Researcher: The surface this antibody Fv covers is a mostly helical face of a histidine phosphotransferase from Sphingobacteriaceae, with hydrophobic side chains flanked by charged ones.

The target is: MREKDVTIDLSYLQDLASDNKDFMVEMIDVFLLQTPNYLAVLEEGVVSKNFKTIADASHKIKPTLTFMGVASAKETITEMESWARKEENYEGILNDFNSLKEVFKTIYVKLEEKKSEFLAND

The starting Fv is: VH: QVQLVQSGAEVKKPGASVKVSCKASGYTFTGYLMHWVRQAPGQGLEWIGYINPKSGRTYYNQKFKNRVTMTRDTSTSTAYMELSRLRSEDTAVYYCARAIFLKRRLVEILDIWGQGTTLTVSS VL: DIQMTQSPSSLSASVGDRVTITCKASQSLSFYGNQLLNWYQQKPGKAPKLLIYAASILQSGVPSRFSGSGSGTDFTLTISPVQAEDFATYYCQQSYDAPLTFGAGTKLELK

Here is the predicted structure of the unmutated complex.
């Protein structure tokens, strides 16, 4: 339920950027470009039950979720990383991953909407 | 000349509270995050959290979440950190530090530091 | 939390020496090819001073005798040649994930 009720809070990124809209757009573009690649690697790890791959990919995604202010997704990815480094609870990892895939679809849509707002010339 | 000037040393008893001030000058106070970091005697540095002076938004290290409050007064360009329910292990020098985020390297740095405020907590 | 382990805890050197200080992170600090690791210098009774950011880039006004290197989990700070004003404590600090964490410090002492 929490992963399906995704909120994006860009206040941290705004804090860092001093409200510079071009900076905000650049960071959103980095997220949209890179995160699908890391998520694909994470999926590979989950499918093959490779705990090291799961842990390393989860670790690489985490700072992006911090910048984009997706607290629920950051909690999920952190939990997955922890279990993977301990090499335990594959069923929990799998459930978290399946939930995360759906959450990212919503994240991408919301980030595209926010980027459009920053690019408006009003 | 950019500088951060902190309030003077404090001596407190366990269970009390302390409020440390950090006055910024030489730059736009609301344009940068203000972090707080402490250093116990003979020990390393420990991050407490930050405040955004423009919005008042805060982010605290979970270790301190229930005992720390950061505020600011934009009219005087001053940040504040209050620590409550003091214990002897809170004895430390408390620093404020201005943060800059370097977009090209995706790294946050603490580039300007206050002189530090010594807090002694003893019965 | 990301643990930062520095070694040695202290070392003695003479003016003119080359010294190397190491810092190991419990998790990789690499984010999009950038190393989110900074170095600070602290003299007794003074606030820390930023020396190096992003593992290898000198802060403005820092002498070129200071250099940083490393990636992932393993980082080094090198001072060559050591000058009299370099006797201080050095801290590494990660900016990868909150809480921000520092190494325990390396004290550089005059031999």
């Amino acid at each position: 339920m929490r992963e399906k009720d995704v909120t994006i809070d860009l206040s941290y990124l705004q804090d860092l950027a001093s409200d510079n809209k071009d900076f905000m757009v650049e960071m959103i573009d980095v997220f949209l470009l890179q995160t699908p690649n890391y998520l694909a690697v994470l999926e590979e790890g989950v499918v093959s039950k490779n705990f090291k791959t799961i842990a390393d990919a989860s670790h690489k995604i985490k700072p992006t979720l911090t910048f984009m202010g997706v607290a629920s997704a950051k909690e999920t990815i952190t939990e997955m990383e922890s279990w993977a480094r301990k090499e335990e609870n594959y069923e929990g990892i799998l459930n978290d991953f399946n939930s995360l895939k759906e959450v990212f679809k919503t994240i991408y849509v919301k980030l595209e909407e926010k980027k459009s707002e920053f690019l408006a010339n009003d | 000349q950019v500088q951060l000037v902190q309030s003077g040393a404090e001596v407190k008893k366990p269970g009390a509270s302390v409020k440390v001030s950090c006055k910024a000058s030489g730059y736009t106070f609301t344009g940068y995050l203000m972090h707080w970091v402490r250093q116990a005697p003979g020990q390393g540095l420990e991050w407490i959290g930050y405040i955004n002076p423009k919005s008042g938004r805060t982010y605290y290290n979970q270790k301190f979440k229930n005992r720390v409050t950061m505020t600011r007064d934009t009219s005087t360009s001053t940040a504040y950190m209050e620590l409550s329910r003091l214990r002897s292990e809170d004895t430390a020098v408390y620093y404020c530090a201005r943060a800059i985020f370097l977009k090209r390297r995706l790294v946050e740095i603490l580039d300007i530091w206050g002189q530090g405020t010594t807090l002694t907590v003893s019965s | 939390d990301i643990q930062m382990t520095q070694s040695p805890s202290s070392l003695s050197a003479s003016v003119g020496d080359r010294v190397t200080i190491t810092c190991k992170a419990s998790q990789s600090l690499s984010f999009y090819g950038n190393q989110l690791l900074n170095w600070y210098q602290q003299k007794p009774g003074k606030a820390p001073k930023l020396l190096i950011y992003a593992a290898s880039i000198l802060q403005s006004g820092v002498p070129s005798r200071f250099s940083g290197s490393g990636s992932g989990t393993d980082f080094t700070l090198t001072i060559s040649p050591v000058q009299a004003e370099d006797f201080a404590t050095y801290y590494c600090q990660q900016s990868y994930d909150a809480p921000l964490t520092f190494g325990a410090g390396t004290k550089l002492e005059l031999k």

H: and L: mark the antibody's heavy and light chains, target residues have no prefix, and numbering runs sequentially along each chain. How does the Fv sit?

Modeller: Every structure and effect discussed here is predicted, and none rests on a binding measurement. CDR-H2 meets an acidic patch, where H:Arg57 pairs with Asp15 and H:Lys54 with Asp19. In CDR-H3, H:Phe101 lies against Leu16, Phe23 and Phe67. The light chain covers His59, Pro63 and Thr64, and reaches Val30 through L:Tyr32. This design is the current lead until a mutant scores above it.

Researcher: What does H:Lys103→Pro/H:Leu110→Met/L:Gln35→Asn do?

Modeller: Predicted binding is reduced. Proline still touches Phe23 but lacks the lysine's salt bridge to Glu26, and L:Tyr96 loses a hydrogen bond to His59. The other edited positions have no lasting target contact. Proline may constrain CDR-H3 awkwardly, though its effect is not isolated.

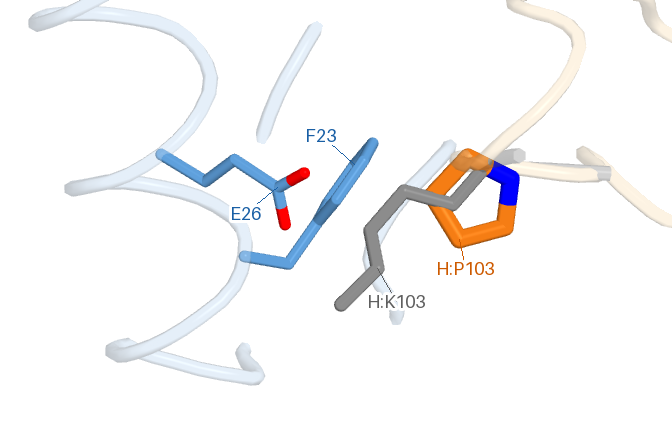
H:Lys103→Pro beside Phe23 and Glu26, with the old side chain gray, the new one orange and target residues blue. Dashes in these pictures mark polar contacts in a single prediction; only those that persist from model to model count as bonds in the text.

Researcher: And H:Leu33→Ala/H:Lys103→Phe/L:Tyr32→Leu?

Modeller: It scores about level with the starting design, which stays. Alanine no longer reaches Asp15, and phenylalanine keeps Phe23 without the Glu26 salt bridge. L:Leu32 holds Val30 and Gln34 but gives up Tyr38 and the hydrogen bond to Thr64. These contacts may be dispensable, or their loss may be offset.

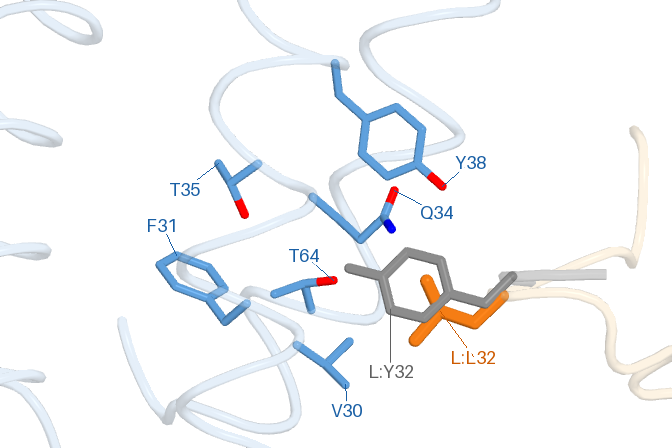
L:Tyr32→Leu near Val30, Gln34, Tyr38 and Thr64.

Researcher: How does H:Arg57→Trp/H:Phe101→Tyr/L:Tyr32→Phe fare?

Modeller: It scores far below the starting design. Its pose is too uncertain to read new contacts from. Tryptophan cannot replace the arginine's charge at Asp15, and tyrosine brings a hydroxyl to a hydrophobic patch, but either explanation is only an inference.

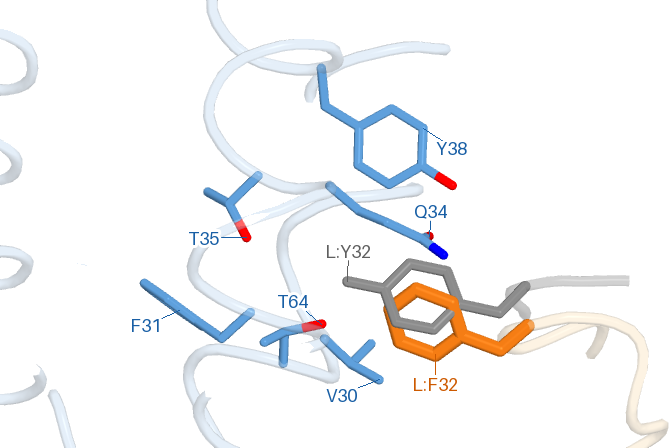
L:Tyr32→Phe with Val30, Gln34, Tyr38 and Thr64.

Researcher: What about H:Ile100→Val/H:Lys103→Gln/L:Ala98→Pro?

Modeller: This mutant is predicted to bind more tightly and becomes the current lead. L:Pro98 rests against Tyr12 and Thr66, where alanine makes no stable contact. H:Tyr59 also meets Tyr12, and H:Tyr50 gains a hydrogen bond to Asp15, while L:Tyr32 loses its bond to Thr64. Glutamine keeps Phe23 without the salt bridge, and H:Val100 stays off the target. Better packing around Tyr12 is a plausible cause, although the edits share the credit.

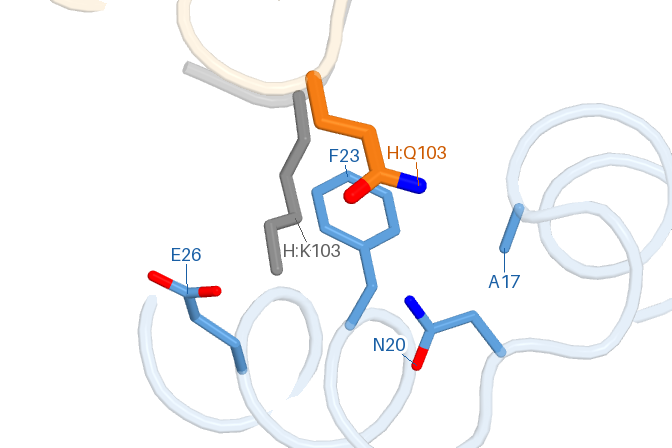
H:Lys103→Gln among Ala17, Asn20, Phe23 and Glu26.

Researcher: On that background, what does H:Tyr50→Asn/H:Tyr59→Trp/H:Gln103→Ile give?

Modeller: Predicted binding is sharply reduced. The short asparagine loses the tyrosine's hold on both Tyr12 and Asp15. Tryptophan only grazes Tyr12, and L:Pro98 parts from it too, while isoleucine keeps Phe23. The damage seems to centre on Tyr12 and Asp15.

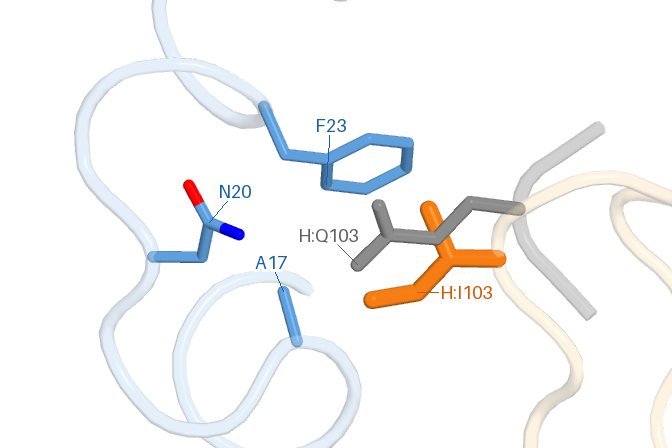
H:Gln103→Ile beside Ala17, Asn20 and Phe23.

Researcher: And H:Gln103→Phe/L:Tyr32→Leu/L:Pro98→Ala?

Modeller: It scores below the current lead. Phenylalanine adds contact with Ala17, and leucine drops Tyr38 and Thr64. Restoring alanine removes the proline's packing on Tyr12 and Thr66. H:Tyr59 also leaves Tyr12, and L:Asp97 loses a hydrogen bond to Thr66, so the proline may help position nearby residues.

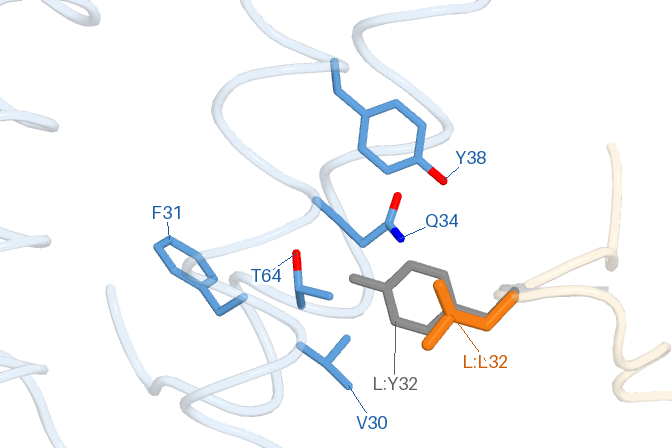
L:Tyr32→Leu alongside Val30, Gln34, Tyr38 and Thr64.

Researcher: What happens with H:Lys54→His/H:Tyr59→Leu/H:Gln103→Met?

Modeller: The mutant is predicted to bind more weakly. Leucine still meets Tyr12 and methionine still meets Phe23, but histidine, shorter than lysine and mostly uncharged, loses the salt bridge to Asp19. That may account for the decline, along with L:Pro98 slipping off Thr66.

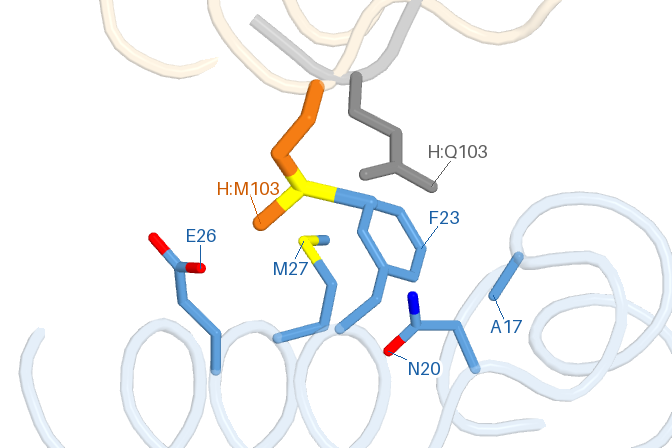
H:Gln103→Met near Ala17, Asn20, Phe23, Glu26 and Met27.

Researcher: How about H:Phe101→Val/L:Ser28→Leu/L:Tyr32→Met?

Modeller: Predicted binding is reduced. Valine reaches Leu16 but not Phe23 or Phe67, and methionine retains only Val30. L:Leu28 keeps the backbone hydrogen bond to His59 and adds packing there, which apparently cannot make up for thinner coverage of the hydrophobic surface.

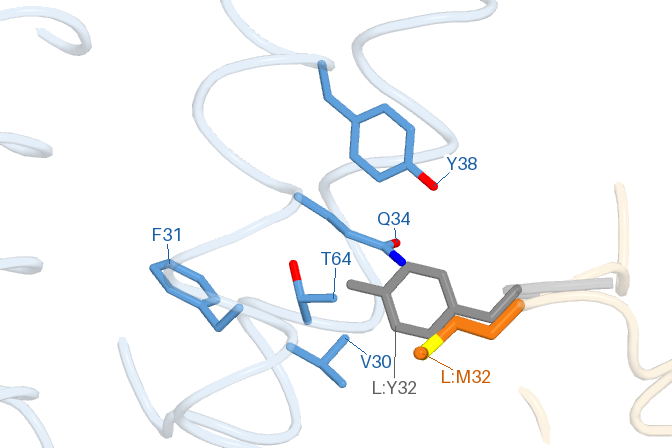
L:Tyr32→Met with Val30, Gln34, Tyr38 and Thr64.

Researcher: What comes of L:Tyr32→Leu/L:Tyr96→Asn/L:Asp97→Val?

Modeller: Predicted binding is essentially unchanged, so the current lead stays. Asparagine abandons His59 and Pro63, valine loses the salt bridge to Lys74, and both settle against Thr66. Leucine keeps only Val30. Meanwhile H:Glu108 hydrogen-bonds to Tyr12, L:Gln27 shifts to Thr66 and L:Leu36 meets Phe67. The rearrangement may compensate for the losses.

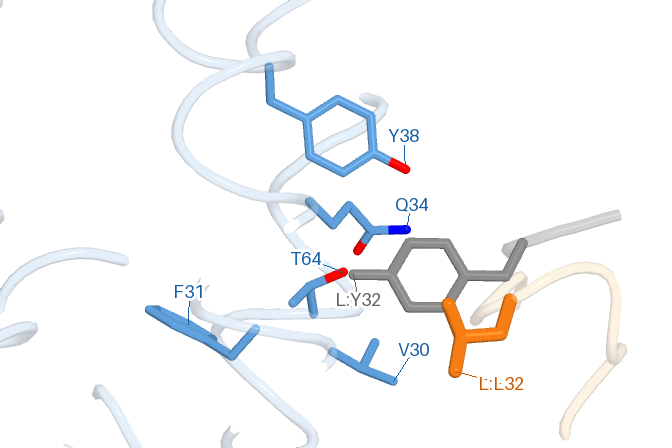
L:Tyr32→Leu and the target's Val30, Gln34, Tyr38 and Thr64.

Researcher: And H:Tyr50→Arg/H:Tyr59→Phe/H:Phe101→Leu?

Modeller: It scores about the same as the current lead and is not kept. Arginine gives up Tyr12 but forms a salt bridge to Asp15, which may be why this mutant fares better than the one with H:Asn50. H:Phe59 preserves the Tyr12 contact, and leucine covers Leu16 and Phe23, though not Phe67. L:Pro98 loses its packing, while H:Leu33 gains Leu16.

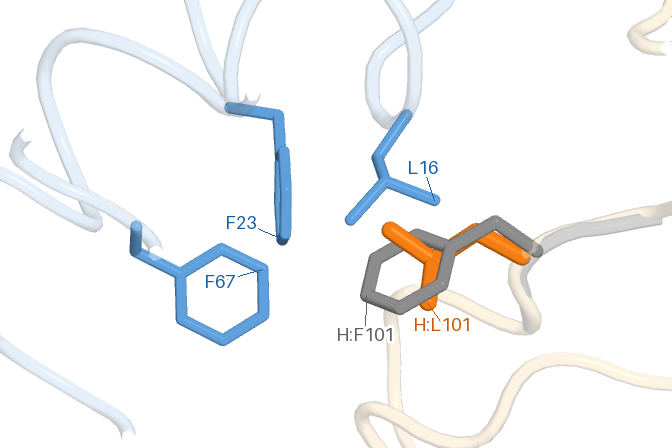
H:Phe101→Leu beside Leu16, Phe23 and Phe67.

Researcher: Where does H:Asn52→His/H:Arg57→Asn/L:Asp97→Val score?

Modeller: Far below the current lead. Histidine maintains the hydrogen bond to Asp15, but H:Asn57 hardly reaches Ser11 or Asp15, and the arginine's salt bridge is gone. H:Tyr50 loses its bond to Asp15 as well. Valine trades Thr66 and Lys74 for Pro63. Since that valine also appears in a mutant that scores level, losing the arginine is the likelier cause.

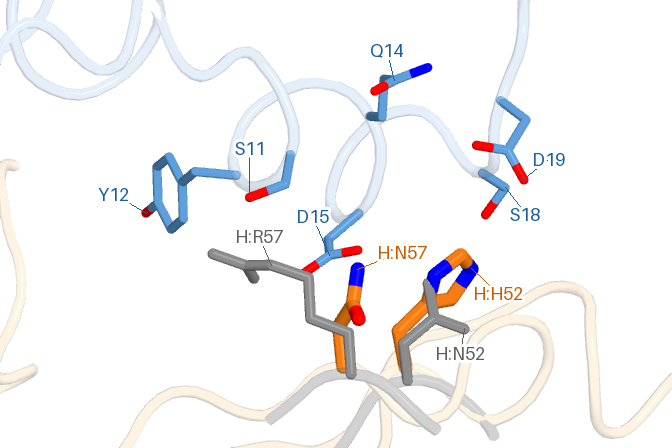
H:Asn52→His/H:Arg57→Asn near Ser11, Tyr12, Asp15 and Asp19.

Researcher: What does H:Lys54→His/H:Arg57→Lys/H:Glu108→Asp do?

Modeller: It is predicted to bind much more weakly. Histidine loses Asp19, and H:Lys57 pairs with Asp9 instead of Asp15. H:Tyr50 also lets go of Asp15, and H:Tyr59 of Tyr12, while either acid at H:108 only brushes the target. Keeping a positive charge at H:57 does not preserve the network here, perhaps because it depends on arginine's broad, hydrogen-bonding end group.

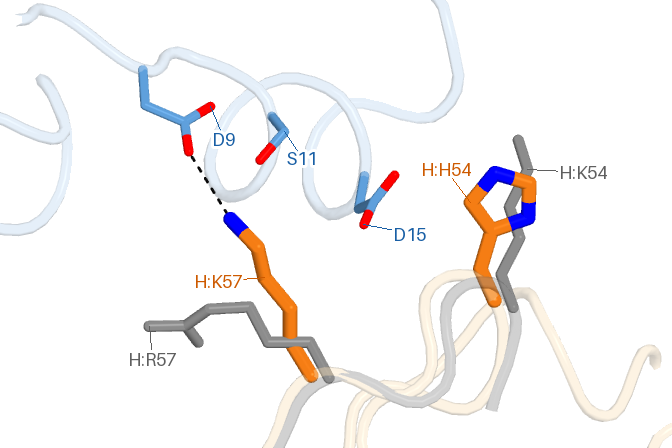
H:Lys54→His/H:Arg57→Lys near Asp9, Ser11 and Asp15, with the old binder overlaid on the new pose.

Researcher: How does H:Gly31→Asp/H:Gln103→Lys/L:Phe31→Leu compare?

Modeller: Predicted binding is about unchanged, and the current lead stands. Aspartate, like glycine, only skims Ser18. Lysine keeps Phe23 without recovering its salt bridge to Glu26. Leucine retains Phe67 but loses Pro63 and Thor64, suggesting that a smaller hydrophobic residue can serve at L:31.

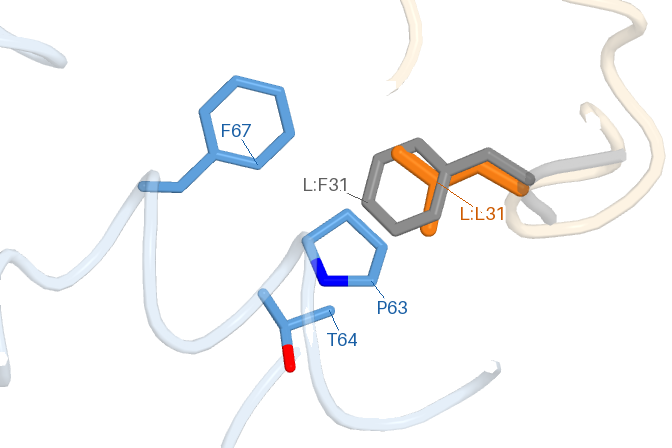
L:Phe31→Leu beside Pro63, Thr64 and Phe67.

Researcher: And H:Gly31→Asp/L:Phe31→Leu/L:Pro98→Ala?

Modeller: This one scores below the current lead. H:Asp31 makes a backbone hydrogen bond to Ser18, and leucine touches Pro63 and Phe67. Alanine again loses Tyr12 and Thr66, and the bond from L:Asp97 to Thr66 goes too. The previous mutant shares the other edits, which points to the proline, although the two also differ at H:103.

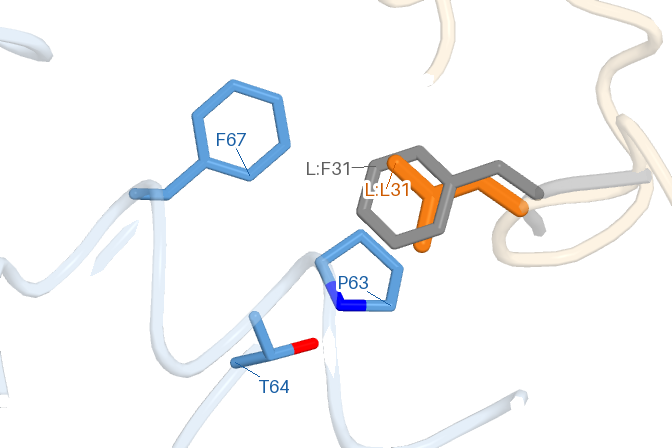
L:Phe31→Leu with the target's Pro63, Thr64 and Phe67.

Researcher: What about H:Glu108→Asp/L:Tyr32→Phe/L:Tyr96→His?

Modeller: Predicted binding is reduced. Histidine keeps Pro63 but loses the tyrosine's packing and hydrogen bonds at His59. Phenylalanine drops Tyr38, and H:108 remains at the fringe of Leu16. Losing His59 may cost more here than with L:Asn96 because no comparable rearrangement follows, but the shorter acid could also contribute.

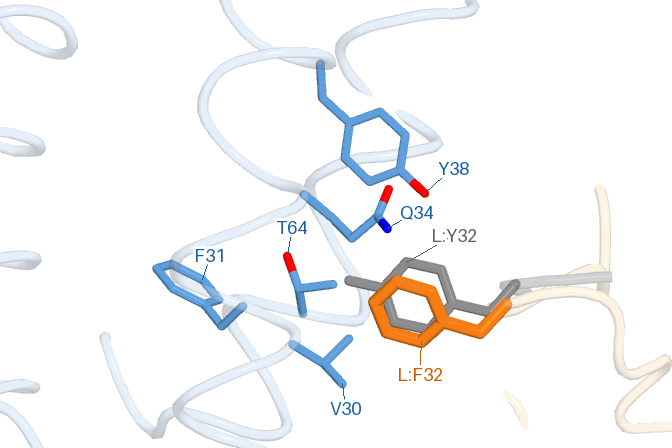
L:Tyr32→Phe near Val30, Gln34, Tyr38 and Thor64.

Researcher: How does H:Glu108→Leu/L:Ser30→Glu/L:Tyr32→Leu fare?

Modeller: Predicted binding is improved, making this the current lead. The contacts do not explain why. H:Leu108 only grazes Leu16, as glutamate does, L:30 has no stable contact either way, and L:Leu32 keeps Val30 while shedding Gln34, Tyr38 and Thor64. Earlier mutants with L:Leu32 score level or lower, so it cannot be credited alone.

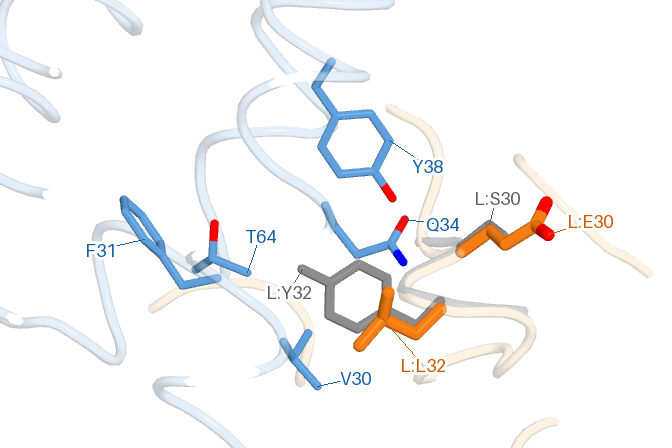
L:Ser30→Glu/L:Tyr32→Leu with Val30, Gln34, Tyr38 and Thor64.

Researcher: From there, what does H:Ser55→Pro/L:Gln27→Ser/L:Ser95→Thr give?

Modeller: It scores above the current lead and replaces it. L:Ser27 stays against His59 but lacks the glutamine's hydrogen bonds to His59 and Lys62. The other positions make no consistent target contact before or after. Again the contacts offer no explanation, though proline or threonine might steady their loops.

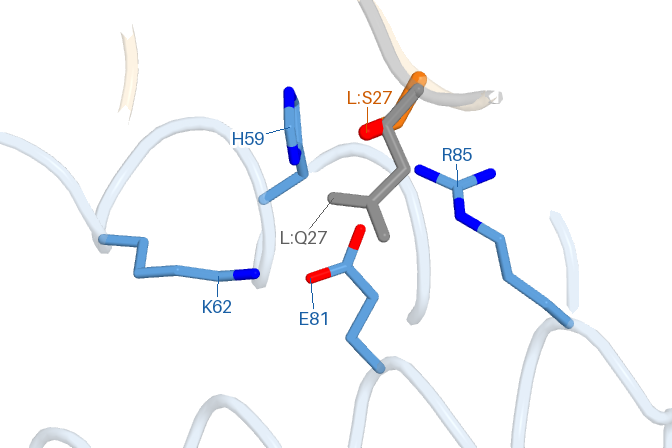
L:Gln27→Ser near His59, Lys62, Glu81 and Arg85.

Researcher: Which design is best overall?

Modeller: That one, which is predicted to bind much more tightly than the start. It carries H:Ser55→Pro/H:Ile100→Val/H:Lys103→Gln/H:Glu108→Leu and L:Gln27→Ser/L:Ser30→Glu/L:Tyr32→Leu/L:Ser95→Thr/L:Ala98→Pro. Its interface is confidently modelled, with H:Gln103 now hydrogen-bonding to Asn20 and the backbone of Ala17.

Its sequence is: VH: QVQLVQSGAEVKKPGASVKVSCKASGYTFTGYLMHWVRQAPGQGLEWIGYINPKPGRTYYNQKFKNRVTMTRDTSTSTAYMELSRLRSEDTAVYYCARAVFLQRRLVLILDIWGQGTTLTVSS VL: DIQMTQSPSSLSASVGDRVTITCKASSSLEFLGNQLLNWYQQKPGKAPKLLIYAASILQSGVPSRFSGSGSGTDFTLTISPVQAEDFATYYCQQTYDPPLTFGAGTKLELK

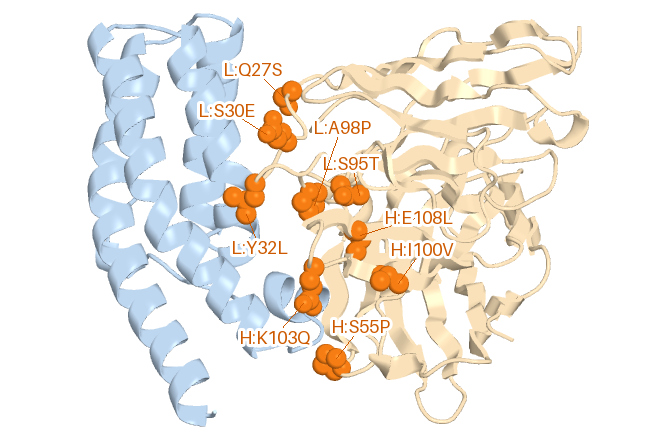
The whole final complex, with the target pale blue, the binder pale orange and side chains that differ from the start as orange spheres.

Researcher: So what does this target want from a binder?

Modeller: Because the edits come in groups, each preference is an inference. Above all, the predictions favor positive charge and hydrogen-bond donors at the acidic patch: H:Arg57, H:Asn52 and H:Tyr50 around Asp15, and H:Lys54 at Asp19. Arginine also appears acceptable at H:50. Beside Tyr12, they favor tyrosine or phenylalanine at H:59 and proline at L:98.

On the hydrophobic surface, they favor a side chain at H:101 large enough to span Leu16 and Phe23, and one at L:31 that covers Phe67. Phenylalanine or leucine seems to serve at both, and leucine suffices at L:32 against Val30. The best design also keeps L:Tyr96 on His59 and L:Asp97 on Lys74, though that region can rearrange.

The predictions argue against shrinking H:50 to asparagine or H:101 to valine, putting histidine at H:54, or returning L:98 to alanine. Their strongest warning concerns H:Arg57, since every mutant that replaces it, even with lysine, scores far below the design it comes from.